# Reshaping a minibinder against feline CD70

The target is the CD70 antigen from the cat family, Felidae.

Target sequence: MDKNRPGRSGCEETWRPSRLLGHSCLERDMAELQLNHTGQRLDHRLRWQGSPALGRSFVDGLELDDGGQLRVRRGGVYRLHIQVTLANCSSSTRAARPPRATLTVGICSPAAHSISLLRLSFHGGCVAASQRLTPLARGDTLCTNLTLPLLPSANADETFFGVQLVHP

Starting minibinder: PPNFGLATLSEARLDRLVAQLRAEMRPYLSEDDLDDIIFPLFQIQGLPDPDQYLADYINRLPPDQAERLRDFFERFAAQ

Predicted complex (target, then binder):
Amino acid sequence: MDKNRPGRSGCEETWRPSRLLGHSCLERDMAELQLNHTGQRLDHRLRWQGSPALGRSFVDGLELDDGGQLRVRRGGVYRLHIQVTLANCSSSTRAARPPRATLTVGICSPAAHSISLLRLSFHGGCVAASQRLTPLARGDTLCTNLTLPLLPSANADETFFGVQLVHP
Amino acid sequence: PPNFGLATLSEARLDRLVAQLRAEMRPYLSEDDLDDIIFPLFQIQGLPDPDQYLADYINRLPPDQAERLRDFFERFAAQ
């Protein structure tokens, strides 16, 4: 049988179990994170959390560090997605124009300099959202930053960050 | 610790705060600078310690602006 069939991409039946038999074919390295507001402080860097106990967030095959930043365990091409909604935006816009605001996603470690992956403007609105494909290397830490003093909503259906390995 | 009374503001009192802030600070702050302060005031109402959050932001501003803003918020809280 032809082992090059498209339905077998990244999951070869003969020899690719690295840690568990057949498990690398089922393990897809993915995460869906919600905002971590624990110990809320004035900081450009957003902190994330993921656990079934927290609702519908999770981390599978990646590492979430104590600082709430996602670390890649396996190199490959990933799809990143993010949405950030500003807290109380409709009430705030009643009284003042929104500040010019930027949301960024980048690689903040181990590279000596941050590498920017997504740079989003709110465009005078409440929501910034995008996705992209990017290669990531083992050990890359993903960091997200938001223009101060703006506060994101902690509601998981309007502020979330995730990644998915699409190609090893 | 800062005492700006932000955690207990009604919507009506917050609206009066904004109007007074614009009136008093207009000689010292641009409209864009004022909007940068006023917009977050509506976001931080739900935080456990909105006074501390605002104080931390104000402390990032030039010292003379920071002092004027701190004085304003303290005076308004005392009304």

Every structure and every effect described here is a computational prediction, not a measurement.

## 1. D32E + P40F

With D32E + P40F, predicted binding is improved over the starting design. The binder's Pro40, in its second helix, rests against target Pro149, whereas Phe40 reaches target Leu42 and Leu151. A large nonpolar ring plausibly suits those leucines. At binder position 32, a salt bridge to target Arg97 gives way to contact with Arg100. Either replacement could be responsible, and both are carried forward.

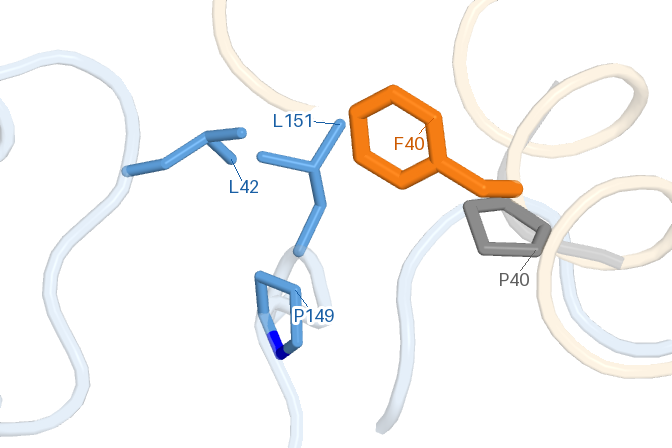
P40F beside target Leu42, Pro149 and Leu151, with the old side chain in gray, the new one in orange and target residues in blue. Each close-up shows one of several predicted models, with close polar atoms joined by dashes; only those that persist from model to model count as bonds in the text.

## 2. Q43Y + D56N

The Q43Y + D56N variant ranks far worse than the best design so far. The binder's Gln43 hydrogen-bonds to the backbone of target Ala87 and Leu151. Tyr43 keeps those bonds but loses a backbone hydrogen bond to target Ser92, and nearby binder Phe39 parts from target Leu86 and Cys89. The bulkier ring may disturb the local fit, although Asn56 also gives up Asp56's contact with target Leu42.

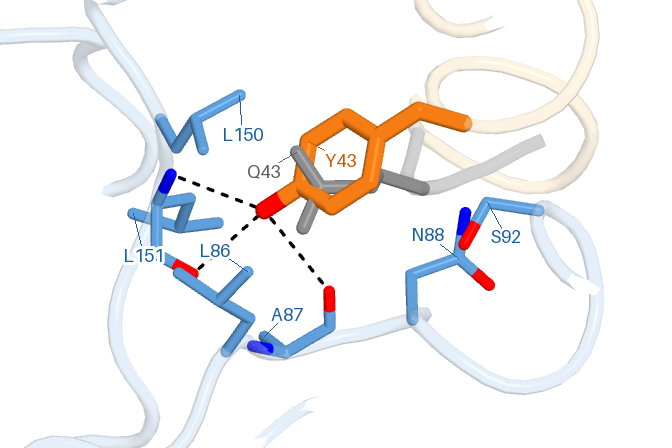
Q43Y among target Ala87, Asn88, Ser92 and Leu151.

## 3. F40I + F42E

F40I + F42E is predicted to diminish binding. The binder's Ile40 touches target Leu150 instead of spanning Leu42 and Leu151. Binder Glu42 trades Phe42's contacts with target Ser91, Ser92 and Ala95 for a salt bridge to Arg94 and a hydrogen bond to its backbone. An acid looks well matched to that arginine, so the cost may lie in losing the ring at position 40.

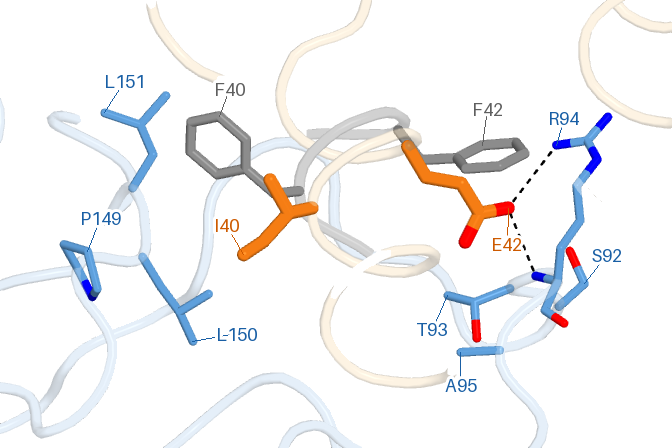
F40I and F42E with target Arg94, Ala95, Leu150 and Leu151.

## 4. F42D + L47M + Y57F

The calculation favors F42D + L47M + Y57F. Replacing the nonpolar Phe42, the binder's Asp42 forms a salt bridge with target Arg94 and hydrogen-bonds to its backbone and to Ser92. A short acid appears to fit this polar loop, and this time binder Phe40 remains in place.

Binder Met47 settles against target Leu151, which Leu47 only grazes, while position 57 shifts from target Pro149 to Leu42 and Leu148. The contributions cannot be separated, and all three replacements join the best design so far.

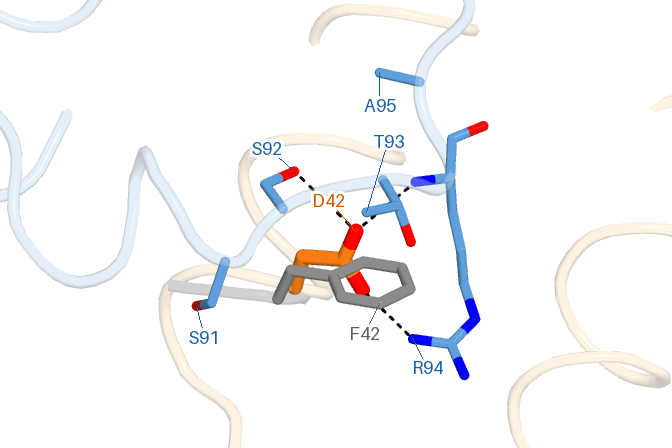
F42D alongside the target stretch from Ser91 to Ala95.

## 5. D33Q + Q43W

Predicted binding is sharply reduced by D33Q + Q43W. The variant has no reliable placement on the target, so its contacts cannot be read. In the best design so far, binder Asp33 pairs with target Arg100, and binder Gln43 bonds to the target backbone. Losing the charge, crowding the glutamine's site with tryptophan, or both could explain the result.

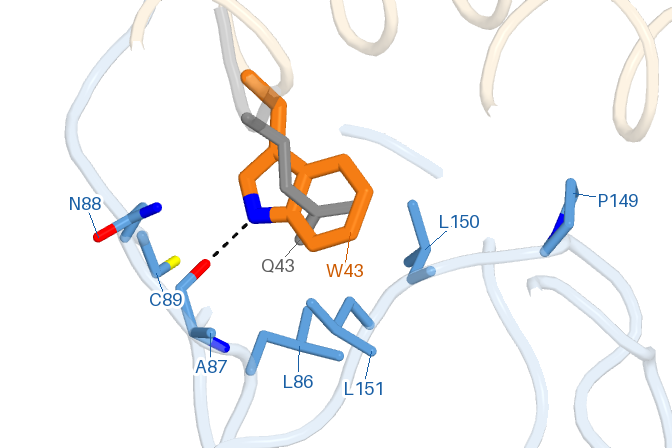
Q43W shown with target Ala87, Asn88, Leu150 and Leu151.

## 6. D35V + Q43H

D35V + Q43H is strongly disfavored by the calculation. Again, the modelled complex is too uncertain to interpret. Valine cannot reproduce the salt bridge from binder Asp35 to target Arg97, and it has no polar side chain to offer the backbone of Ala96. Histidine can form hydrogen bonds, but its rigid ring may not reach the partners of binder Gln43.

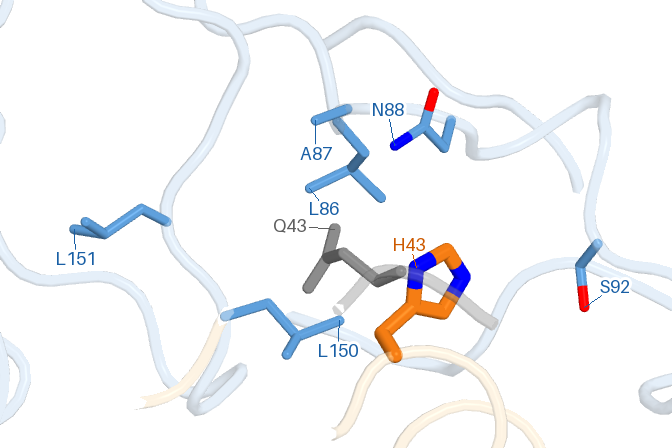
Q43H shown with target Ala87, Asn88, Ser92 and Leu151.

## 7. L14F + R22F

The first-helix pair L14F + R22F ranks far worse. Binder position 14 lies against target Arg94 as either leucine or phenylalanine. The clearer change is at binder Arg22, whose hydrogen bond to the Arg94 backbone disappears, leaving Phe22 without a consistent partner. Binder Glu31, Asp35 and Asp36 also lose contacts, suggesting that the disturbance extends to the second helix.

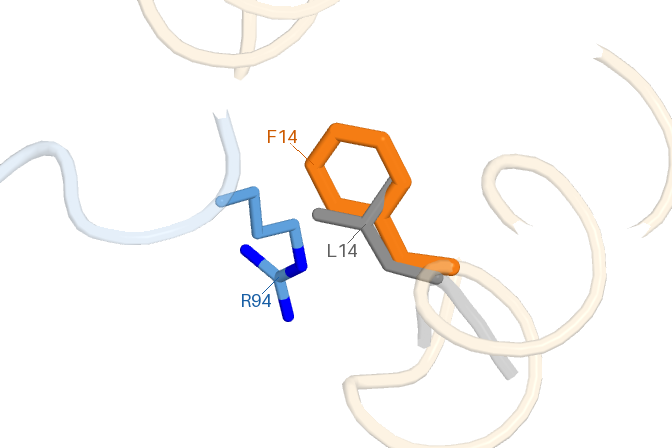
L14F next to target Arg94.

## 8. E31G + E32I

With E31G + E32I, predicted binding is reduced. The binder's Glu31 makes a backbone hydrogen bond to target Arg97, and its Glu32 lies against target Arg97 and Arg100. Neither new residue maintains contact, and binder Asp36 loses its salt bridge to Arg100, although binder Asp33 gains one to Arg97. Removing acids probably weakens the charge match here, and glycine may also loosen the helix.

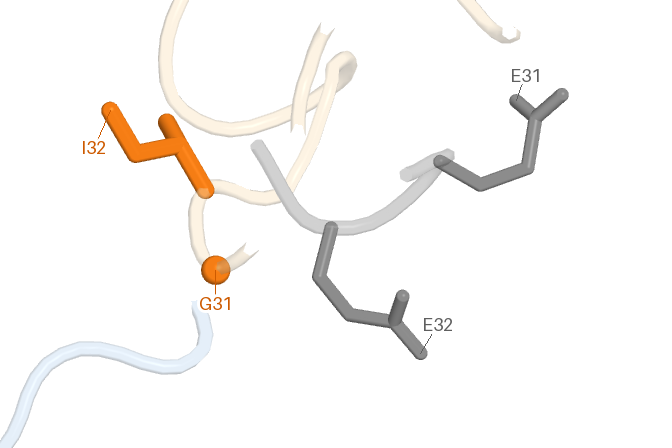
E31G and E32I, with the old binder superimposed on the new pose and no target residue near enough to draw.

## 9. D42Y + I44F

D42Y + I44F is predicted to diminish binding greatly. The binder's Tyr42 still touches target Arg94 but lacks the salt bridge and hydrogen bonds of Asp42. Binder Glu11, Leu14 and Arg22 lose contacts with that arginine too, which suggests that the aspartate helps organize a wider network. Position 44 stays marginal, brushing target Leu151 before and Leu42 after.

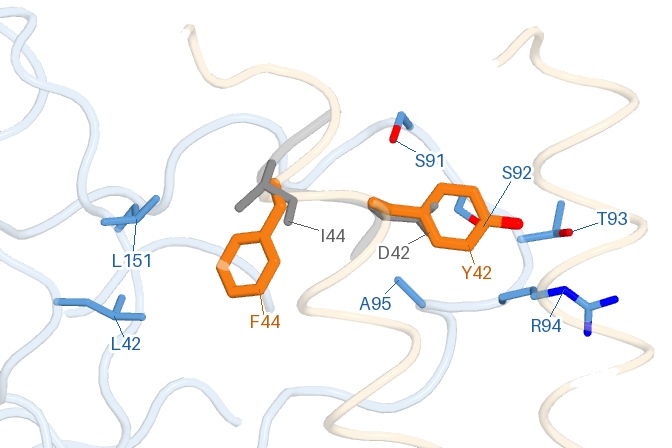
D42Y and I44F with target Leu42, Ser92, Arg94 and Leu151.

## 10. D36E + D56P

The calculation heavily disfavors D36E + D56P. The binder's Asp36 holds target Arg100 through a salt bridge and a hydrogen bond to its backbone, and also touches Leu148. Glu36 has the same charge but meets target Pro149 instead, so side-chain length may matter. Binder Pro56 preserves contact with target Leu42, yet proline lacks a backbone NH and could strain the third helix.

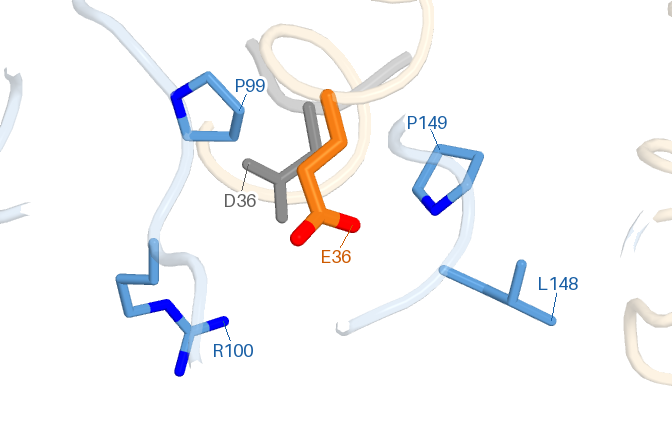
D36E near target Pro99, Arg100, Leu148 and Pro149.

## 11. E32T + D36E + F57L

Combining E32T + D36E + F57L gives a variant that ranks far worse. The binder's Thr32 only skims target Arg97 and Arg100, both of which Glu32 contacts. Binder Glu36 keeps the bond to the Arg100 backbone but again lacks the salt bridge. Binder Leu57 meets target Pro149 in place of Leu42 and Leu148. These losses may add up.

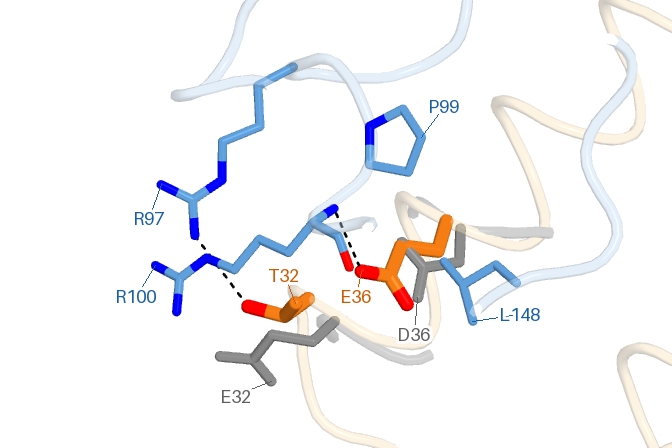
E32T and D36E with target Arg97, Pro99, Arg100 and Leu148.

## 12. E31M + F40Y

Predicted binding is greatly reduced with E31M + F40Y. The binder's Met31 loses Glu31's backbone hydrogen bond to target Arg97, as glycine does in variant 8. Binder Tyr40 touches the same target residues as Phe40, Leu42 and Leu151, so its contacts do not explain the drop. One possibility is that its hydroxyl is costly to bury among leucines.

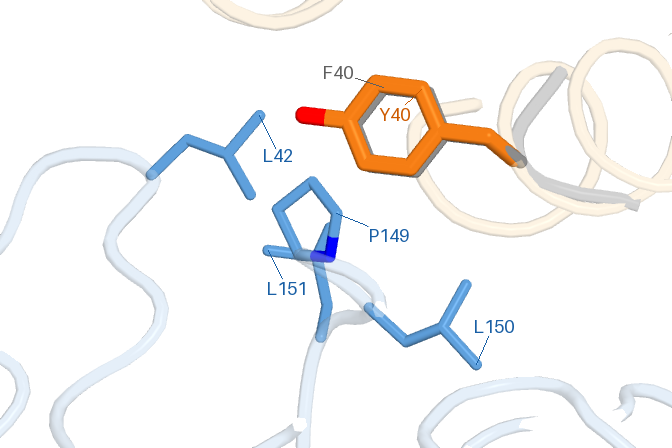
F40Y amid target Leu42, Pro149, Leu150 and Leu151.

## 13. D49N + L61M

D49N + L61M is predicted to boost binding. Both positions sit in binder loops, and neither has a lasting target contact before or after, so the effect is presumably indirect. Elsewhere, binder Phe40 gains contact with target Leu150, binder Gln52 with target Arg41, and binder Tyr53 with target Leu42. Why these contacts appear is unclear. Both replacements are carried forward.

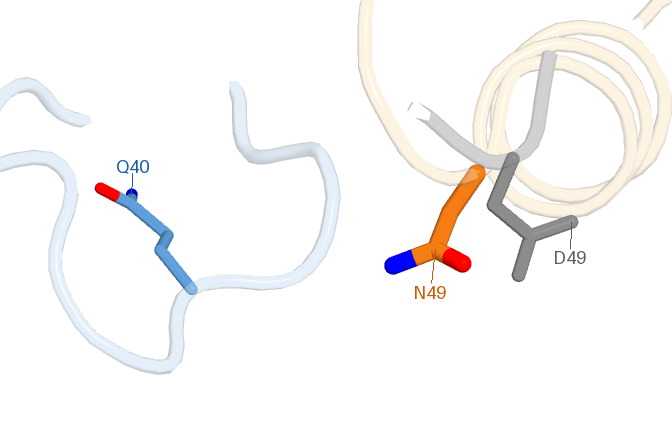
D49N shown with target Gln40.

## 14. F39E + Q45T

Against the updated best design so far, F39E + Q45T ranks far worse. The binder's Phe39 nestles among target Leu86, Cys89, Ser92, Pro99 and Leu150. Glu39 hydrogen-bonds to Ser92 and touches Leu150 but abandons the rest. Putting a charge in this largely nonpolar site is the likelier problem, since binder Thr45 forfeits only Gln45's glancing contact with target Asn88.

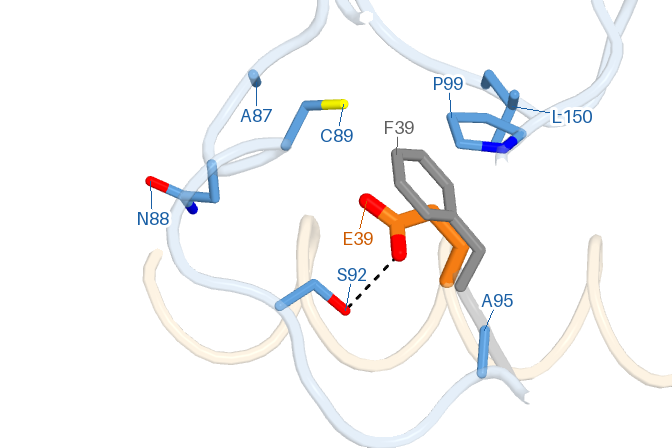
F39E among target Cys89, Ser92, Pro99 and Leu150.

## 15. D33E + Q45E + Y53H

D33E + Q45E + Y53H is strongly disfavored by the calculation. Lengthening binder Asp33 to glutamate is accompanied by loss of its salt bridge to target Arg100. Binder His53 retains Tyr53's contact with target Leu151 but not Leu42, and binder Gln52 and Asp56 lose their links to target Arg41. A new salt bridge from binder Glu45 to target Arg94 apparently cannot compensate.

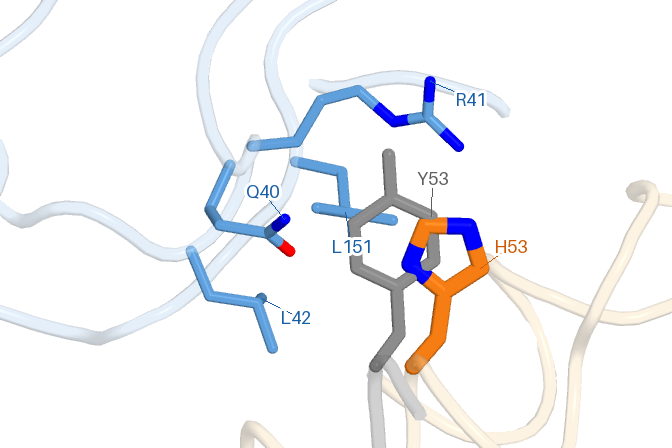
Y53H with target Gln40, Arg41, Leu42 and Leu151.

## What the predictions favor

The overall best is variant 13, which carries D32E + P40F + F42D + L47M + D49N + Y57F + L61M. It ranks far better than the starting design, and its interface is predicted with confidence.

Final sequence: PPNFGLATLSEARLDRLVAQLRAEMRPYLSEEDLDDIIFFLDQIQGMPNPDQYLADFINRMPPDQAERLRDFFERFAAQ

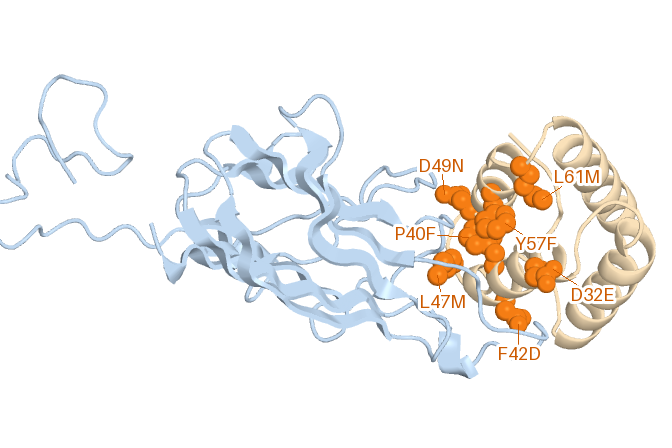
The final complex, with the target in pale blue, the binder in pale orange and side chains that differ from the start as orange spheres.

Since every variant combines replacements, preferences at single positions are inferences. The binder's second helix carries most of the modelled interface. The predictions favor phenylalanine at positions 39 and 40, against the target's leucine-rich surface, supported by binder Met47, Tyr53 and Phe57. At position 43 they favor glutamine, which links the backbones of target Ala87 and Leu151.

The target's arginine-rich loop appears to call for well-placed acids on the binder: Asp42 for Arg94, Glu31 and Asp35 for Arg97, and Glu32, Asp33 and Asp36 for Arg100. From the first helix, binder Glu11, Leu14, Asp15 and Arg22 help hold target Arg94.

The calculations argue against rings at binder position 43, a charge at 39, isoleucine or tyrosine at 40, and proline within the third helix. They also disfavor variants that strip away the acids facing those arginines or lengthen Asp33 or Asp36, suggesting that this target needs the right reach as well as the matching charge.